# Fitting a minibinder to the Hook calponin-homology domain

How can a small helical protein cover a surface where aromatic and aliphatic side chains lie among charged and polar groups? Burying nonpolar surface is favorable only if the shapes match, and polar groups that lose their water need new partners. That is the problem posed by this site on the calponin-homology (CH) domain of protein Hook from Drosophila grimshawi. All structures and binding effects here, however reasonable they look, are computed rather than measured.

Target sequence: NGMYYSLLEWFKTLNLNAPHANAEELADGVALAQALNQFAPESFSDSWLSKIKSSAAGSNWRLRMSNLKKVVEGVYEYYSDVLNYTLQHDFVKPDVQAIAEKCDLTELERLLQLVLGCA

Starting binder, 68 residues: SPMSKREAIRQLIEAADDDEDSGLDVLYLKRNSRKITPEELKEVDAKLAELRKRKAEREAREKQEEEQ

A model of the two together, with the target as the first chain:
Amino acid sequence: NGMYYSLLEWFKTLNLNAPHANAEELADGVALAQALNQFAPESFSDSWLSKIKSSAAGSNWRLRMSNLKKVVEGVYEYYSDVLNYTLQHDFVKPDVQAIAEKCDLTELERLLQLVLGCA
Amino acid sequence: SPMSKREAIRQLIEAADDDEDSGLDVLYLKRNSRKITPEELKEVDAKLAELRKRKAEREAREKQEEEQ
């Protein structure tokens, strides 16, 4: 997971409202959504961001998974609608359930790659 | 920090050797990002060109093998 830690070190430098220093803090999708809103606000608008549940720590993993699905879907829509780019290969979509339930670092790494691509 | 972003991008470029198809997608997206620097763009585009060449060569070889 060496790339994960490099991506996290970058992500930690962002000026975001939600905590974003480790995998547990990223697992609910809130900081990731805030980063996307900051990077491309015309695509990840305040309206889009308002649909991300900023519930307190200890929330049900299904709520975290729901947030992460919206993040992934938003990134794919951004690539399709704004960049007119259809992923040409079997890029493995992040397993949002693994992130939500277990803070899976391999899957979070995949998601951070997509987020860096929007930055 | 600018150094942590640069290192993350370098890791993306290096990782593309291990999963070339995912690398093509991610690096294409990064090259089109709003705040990519000229230095980052040069590195990303060089890697994309290399990966596209490798893919074309692999596909040509596979097609020839199927015809034999």

Each round mutates the template, meaning the best design so far, and is compared with it. Mutations are always in the binder.

## Round 1

In the binder's second helix, what does Leu29 to Ile do?

Result: The mutation is predicted to impair binding. Leu29 rests against target Tyr79, Tyr85 and Leu87, while the variant has no reliable modelled placement. Isoleucine has the same volume but branches nearer the backbone, so shape may be responsible. The starting design remains the template.

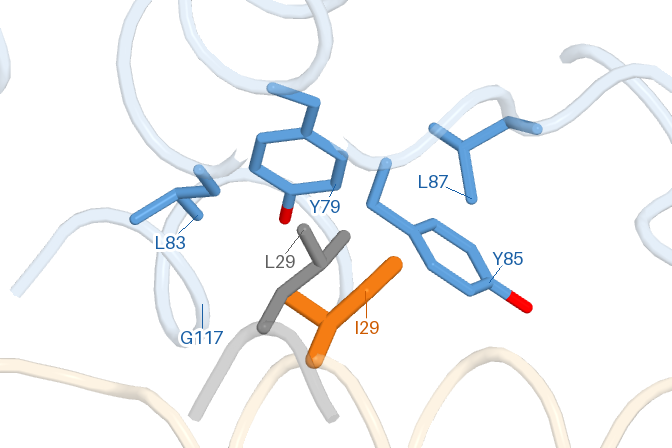
Leu29 to Ile, with the old side chain gray, the new one orange, and target Tyr79, Leu83, Tyr85, Leu87 and Gly117 blue. Only one of the repeated predictions is pictured each time, with dashes for its possible hydrogen bonds; some don't hold up in repeat predictions, and the text doesn't count them.

## Round 2

What follows from Ala8 to Leu in the first helix?

Result: Predicted binding is much stronger, and this variant becomes the template. Alanine touches target Leu7, whereas leucine reaches Trp10 and Leu116, probably burying more nonpolar surface. The binder also shifts. Its Met3 now meets target Trp10 and Thr13, with a backbone hydrogen bond to the latter, replacing contacts made by binder Ser1, Ser4 and Lys5.

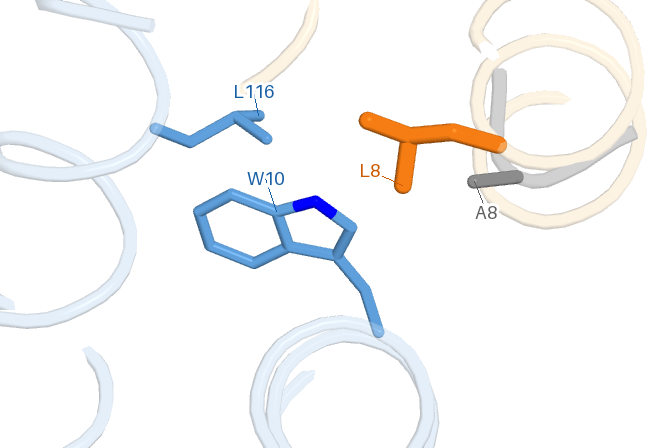
Ala8 to Leu beside target Trp10 and Leu116, with the old binder superimposed on the new pose.

## Round 3

How do the loop mutations Pro2 to Leu and Arg34 to Met fare together?

Result: The pair is predicted to be very harmful. Pro2 only grazes target Thr13, and Arg34 lightly brushes target Tyr78, Val82 and Leu83, yet the variant cannot be placed with confidence. Such faint contacts do not explain the loss, and this round cannot separate the two mutations.

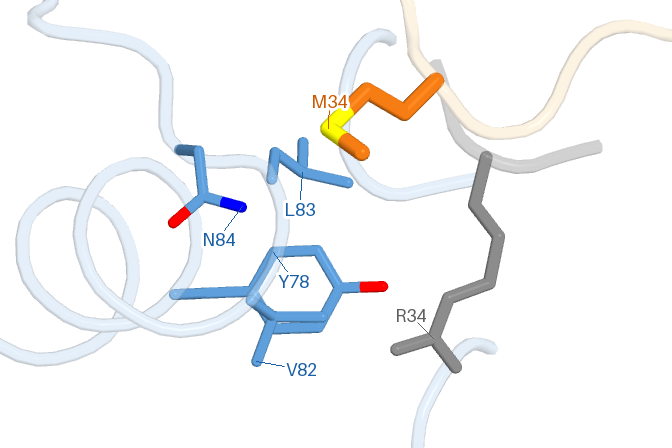
Arg34 to Met near target Tyr78, Val82, Leu83 and Asn84.

## Round 4

With binder Leu8 in place, what does Leu29 to Ile do now?

Result: It is predicted to impair binding severely. In the shifted template, Leu29 sits among target Tyr79, Phe91, Gln113 and Leu114. The isoleucine variant again lacks a dependable pose, suggesting that leucine's branching suits this template better.

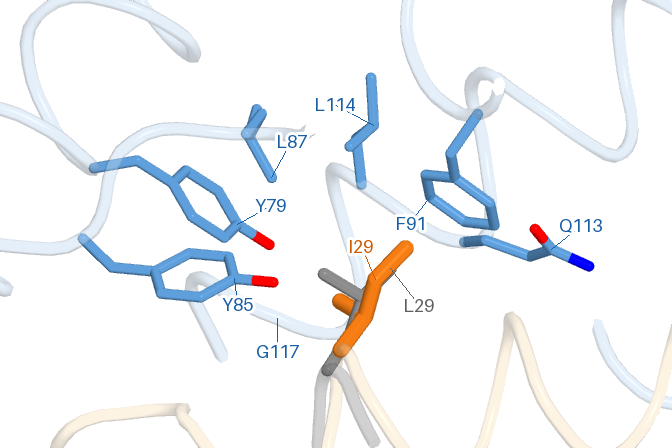
Leu29 to Ile among target residues including Tyr79, Phe91, Gln113 and Leu114.

## Round 5

What about Leu29 to Pro at the same helical position?

Result: Predicted binding is far weaker, and no convincing complex emerges. Proline lacks a backbone amide hydrogen and probably distorts the helix, besides offering less reach toward target Tyr79 and Phe91.

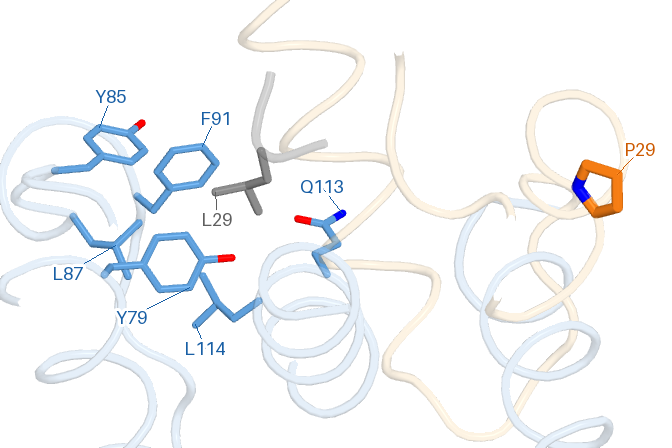
Leu29 to Pro, overlaid on the template's pose, near target Tyr79, Phe91, Gln113 and Leu114.

## Round 6

How does Leu8 to Ile affect the design?

Result: This swap is predicted to be highly damaging. Leu8 lies against target Trp10 and Leu116, but with isoleucine the binder's position becomes uncertain. Since the two are isomers, hydrophobicity alone seems insufficient here.

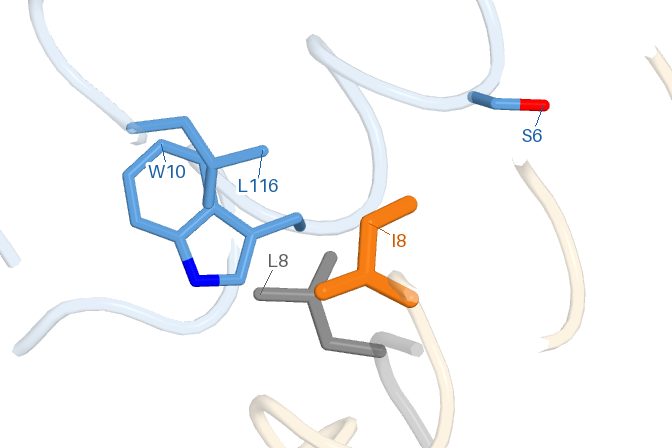
Leu8 to Ile with target Ser6, Trp10 and Leu116.

## Round 7

What happens when Leu8 to Tyr introduces an aromatic ring?

Result: Tyrosine is predicted to impair binding greatly. There is no trustworthy pose to inspect, but a rigid ring with a polar hydroxyl may be too large for the space leucine fills between target Trp10 and Leu116.

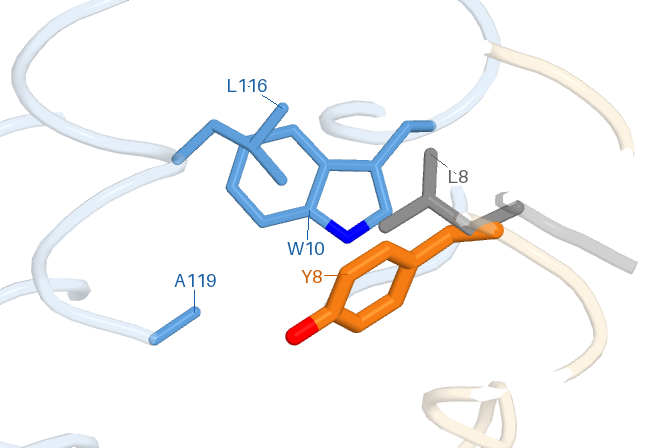
Leu8 to Tyr beside target Trp10, Leu116 and Ala119.

## Round 8

How does a ring fare in the second helix, through Leu29 to Phe?

Result: Predicted binding is much weaker, and the complex is poorly defined. Target Tyr79 and Phe91 flank Leu29, but aromatic neighbors do not guarantee room for another ring. Crowding is a plausible cause.

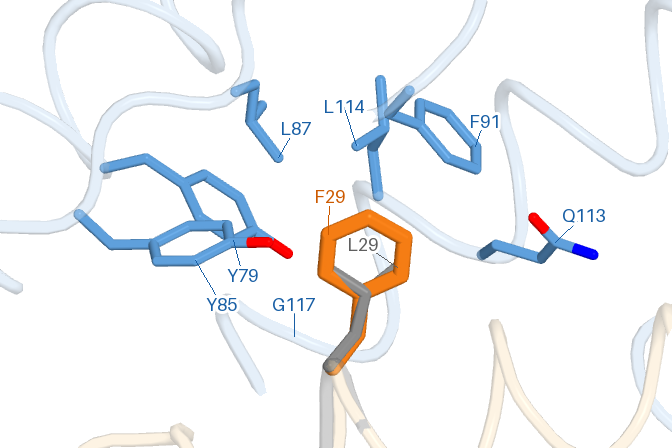
Leu29 to Phe near target Tyr79, Tyr85, Phe91 and Leu114.

## Round 9

What is the effect of placing acids in the loops with Met3 to Asp and Arg34 to Glu?

Result: Together they are predicted to be very damaging, leaving no credible pose. Met3 lies along target Glu9, Trp10 and Thr13, where aspartate would offer less nonpolar surface and might repel Glu9. Arg34 only skims the target, though its charge is reversed. Either mutation could contribute.

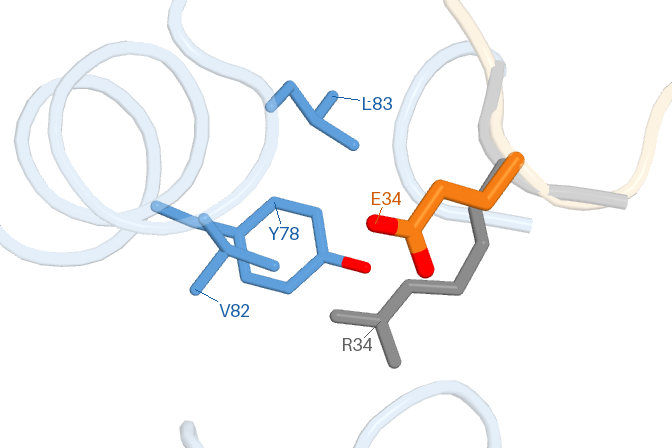
Arg34 to Glu beside target Tyr78, Val82 and Leu83.

## Round 10

What does the charge reversal Lys30 to Glu do in the second helix?

Result: It is predicted to impair binding sharply. Lysine hardly reaches target Leu116 and Ala119, while glutamate contacts Leu116 and hydrogen-bonds to the Gly117 backbone. Binder Lys5 gains hydrogen bonds to the target backbone at Leu116 and Ala119, and binder Met3 loses its packing against target Thr13. The contacts do not readily explain the outcome, although partly burying a carboxylate may be costly.

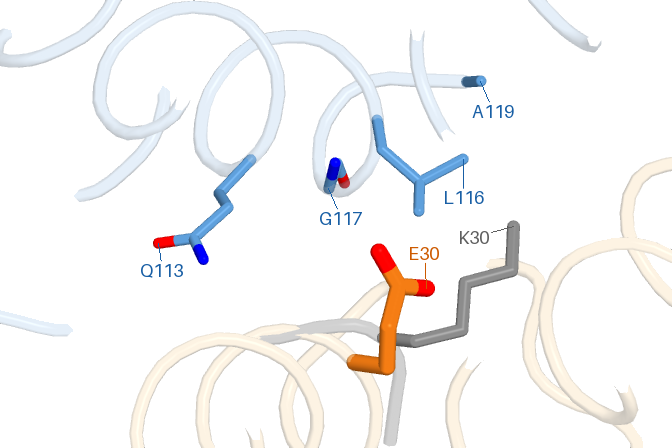
Lys30 to Glu with target Gln113, Leu116, Gly117 and Ala119.

## Round 11

Earlier in that helix, what comes of Asp25 to Leu?

Result: Predicted binding is far weaker. Asp25 leans on target Phe91, seemingly a natural partner for leucine, yet the variant finds no reliable placement. That contact does not account for the preference.

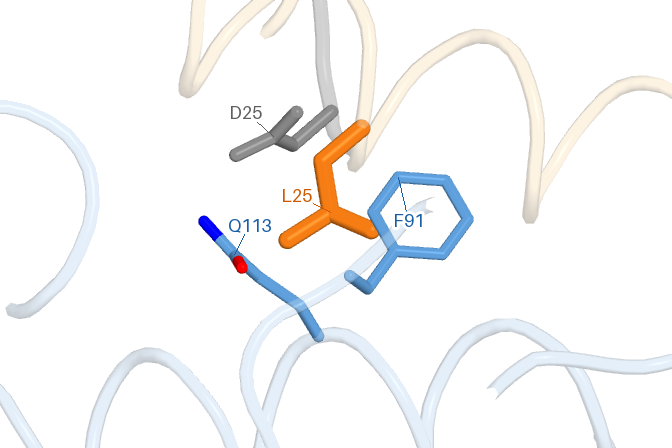
Asp25 to Leu near target Phe91 and Gln113.

## Round 12

How do Leu8 to Ile and Asp25 to Phe behave in combination?

Result: The combination is predicted to be severely harmful. It alters the side chains facing target Trp10 and Leu116 in one patch and Phe91 in another, and the pose becomes uncertain. Isoleucine alone gives a large predicted loss in round 6, so phenylalanine's share is unknown.

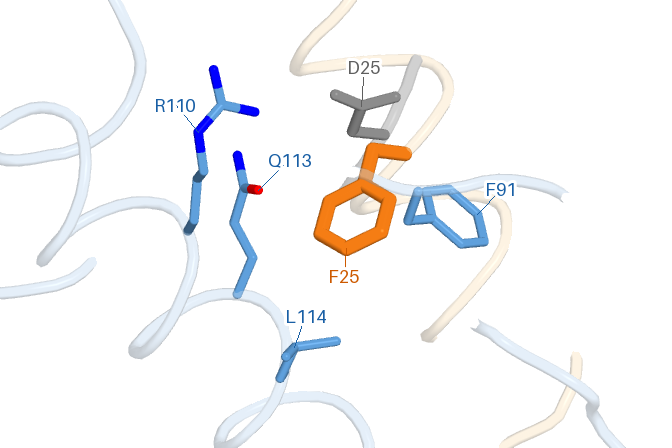
Asp25 to Phe among target Phe91, Arg110, Gln113 and Leu114.

## Round 13

What does Pro2 to Leu do by itself?

Result: Predicted binding is weaker. Leucine makes fuller contact with target Thr13 than proline does, but the backbone hydrogen bond from binder Met3 to Thr13 disappears. Proline's rigidity may help organize this loop. The larger loss in round 3 suggests that Arg34 to Met adds a cost there.

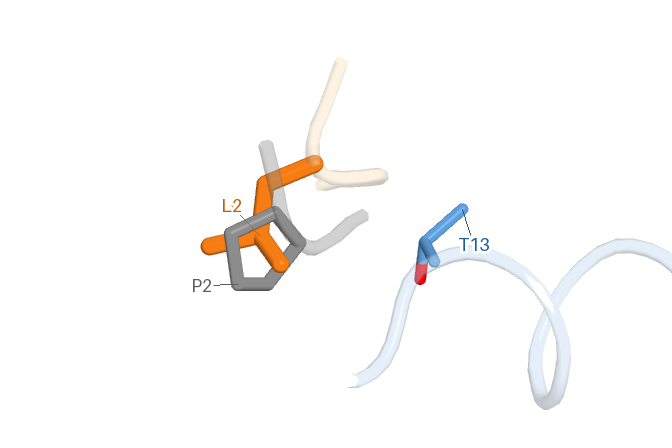
Pro2 to Leu beside target Thr13.

## Round 14

What happens when Gln11 to Glu, in the first helix, accompanies Leu29 to Phe?

Result: These mutations are predicted to impair binding greatly, and the complex cannot be modelled confidently. Gln11 has only glancing contact with target Ser6, while Leu29 nestles against target Tyr79 and Phe91. Phenylalanine alone behaves similarly in round 8, so little can be inferred about glutamate.

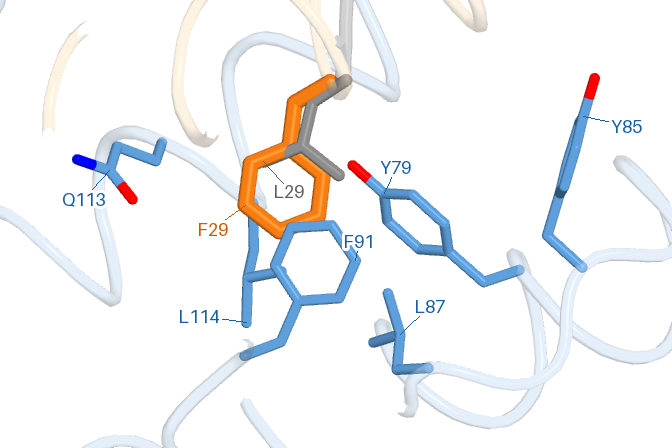
Leu29 to Phe with target Tyr79, Leu87, Phe91 and Gln113.

## Round 15

How does shortening the side chain with Leu8 to Val turn out?

Result: Valine is predicted to be very harmful, with no well-defined pose. It probably cannot span target Trp10 and Leu116 as leucine does. Taken with alanine, isoleucine and tyrosine, it suggests that both size and branching matter here.

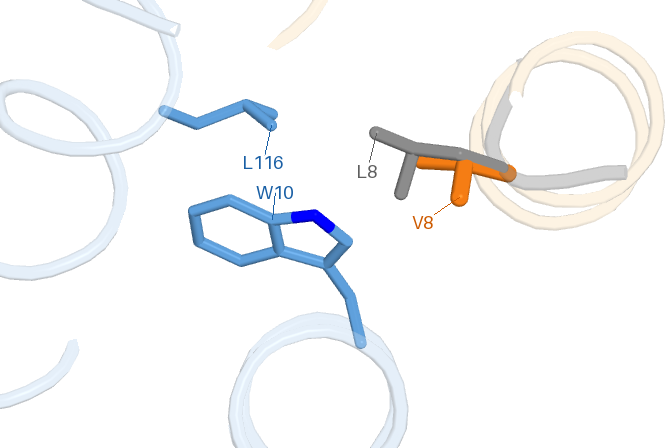
Leu8 to Val near target Trp10 and Leu116.

## Round 16

What follows from Asp25 to Val?

Result: Predicted binding is much weaker. Valine keeps the contact with target Phe91 and adds Gln113, but the binder shifts and its Met3 loses both packing and hydrogen bonding to target Thr13. As leucine also ranks poorly, this position may prefer a polar side chain.

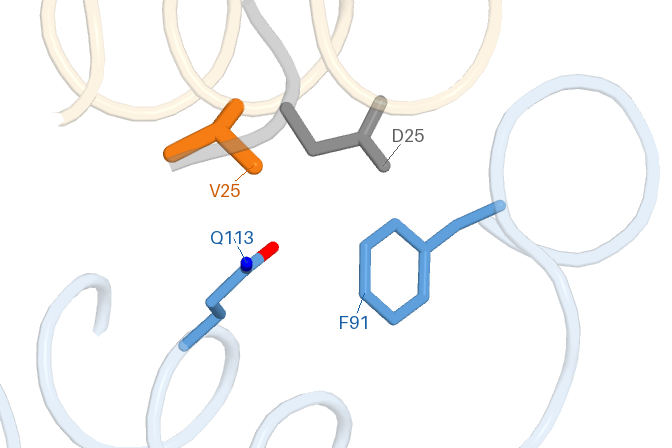
Asp25 to Val beside target Phe91 and Gln113.

## Round 17

In the N-terminal loop, what does Met3 to Ile do?

Result: It is predicted to be harmful. Isoleucine retains target Glu9 and Trp10 and adds Ser6, but gives up Thr13. Binder Ser22 also loses its hydrogen bond to target Glu109. New contacts from binder Ser1, Lys5 and Leu8 apparently do not compensate, and flexible methionine may simply fit better.

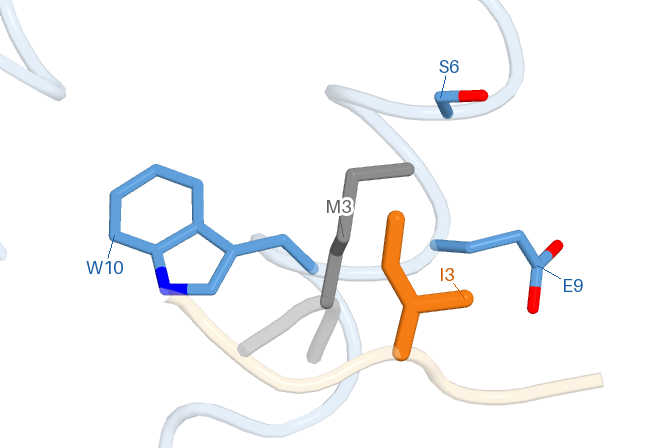
Met3 to Ile near target Ser6, Glu9 and Trp10, with the old binder superimposed on the new pose.

## Round 18

What is the effect of Lys30 to Leu?

Result: The mutation is predicted to improve binding greatly, and it joins Leu8 in the template. Leucine settles against target Leu116, which lysine scarcely reaches. Binder Lys5 gains contacts with target Leu116 and Ala119, binder Met3 releases target Thr13, and binder Asp19 is no longer close to the like-charged target Glu109. Similar changes accompany glutamate in round 10, so the likelier explanation is an uncharged, nonpolar partner for Leu116.

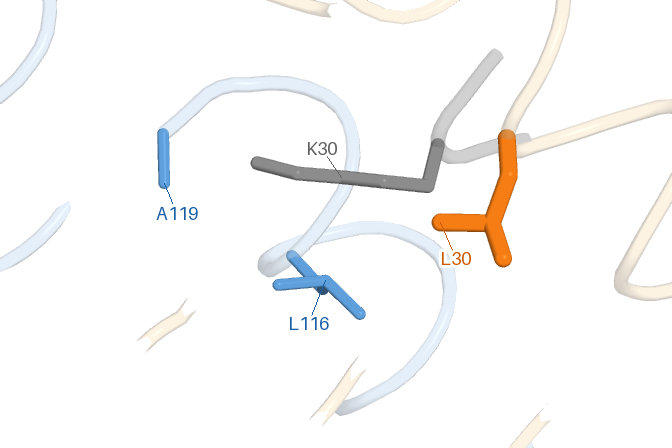
Lys30 to Leu with target Leu116 and Ala119.

## Round 19

How do the adjacent mutations Tyr28 to Glu and Leu29 to Ile fare in the second helix?

Result: The pair is predicted to be advantageous and is carried forward. Tyr28 only brushes target Tyr85, whereas glutamate lies against it and hydrogen-bonds to Gln88. Ile29 keeps target Phe91, Gln113 and Leu114 while trading Tyr79 for Leu87. The gain comes despite binder Asp19 and Asp25 approaching target Glu109 and Asp90, respectively.

Isoleucine alone is predicted to be damaging in rounds 1 and 4, but both its neighbors now differ. Neither mutation is isolated on this template, so neither can take the credit.

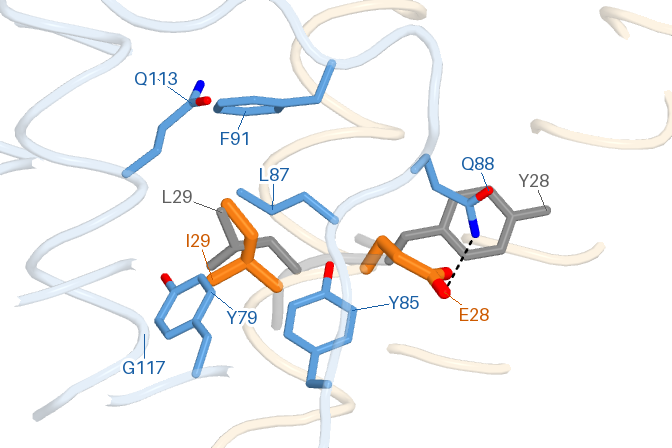
Tyr28 to Glu and Leu29 to Ile among target Tyr79, Tyr85, Leu87, Gln88, Phe91 and Gln113.

## The best design and what the target wants

The round 19 variant ranks highest, with much stronger predicted binding than the start and a confidently modelled interface. It carries Ala8 to Leu, Tyr28 to Glu, Leu29 to Ile and Lys30 to Leu.

Final sequence: SPMSKRELIRQLIEAADDDEDSGLDVLEILRNSRKITPEELKEVDAKLAELRKRKAEREAREKQEEEQ

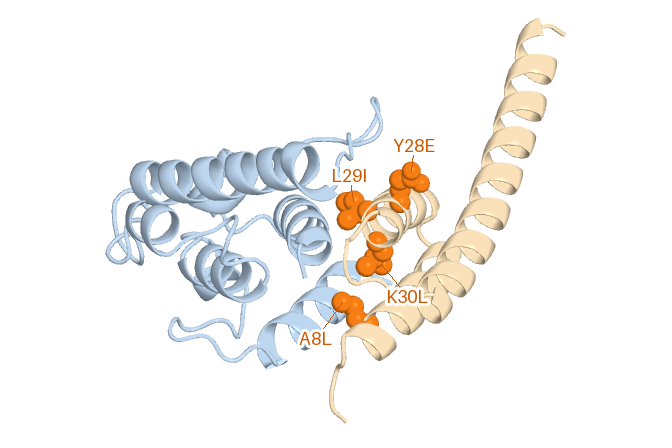
The final complex, with the target pale blue, the binder pale orange and side chains that differ from the start as orange spheres.

The predictions favor closely fitted aliphatic side chains on the binder's first two helices. Position 8 wants leucine against target Trp10 and Leu116, and position 30 wants a nonpolar partner for that same Leu116. Position 29, facing target Phe91, Gln113 and Leu114, suits leucine, with isoleucine favored only in the company of Glu28 and Leu30. Binder Met3 also covers target Trp10, while binder Leu12, Ala15 and Val26 gather around the target's own Met3.

Around these, the favored design keeps polar residues. Binder Gln11, Ser22 and Glu28 hydrogen-bond to target Ser6, Glu109 and Gln88, respectively, though their individual contributions are untested. Aspartate at position 25 and proline at position 2 outrank the replacements tried.

The predictions argue against smaller, beta-branched or aromatic residues at position 8, proline or phenylalanine at 29, charge at 30, and leucine or valine at 25. They favor nonpolar surface of a particular shape and location over added bulk or added contacts as such.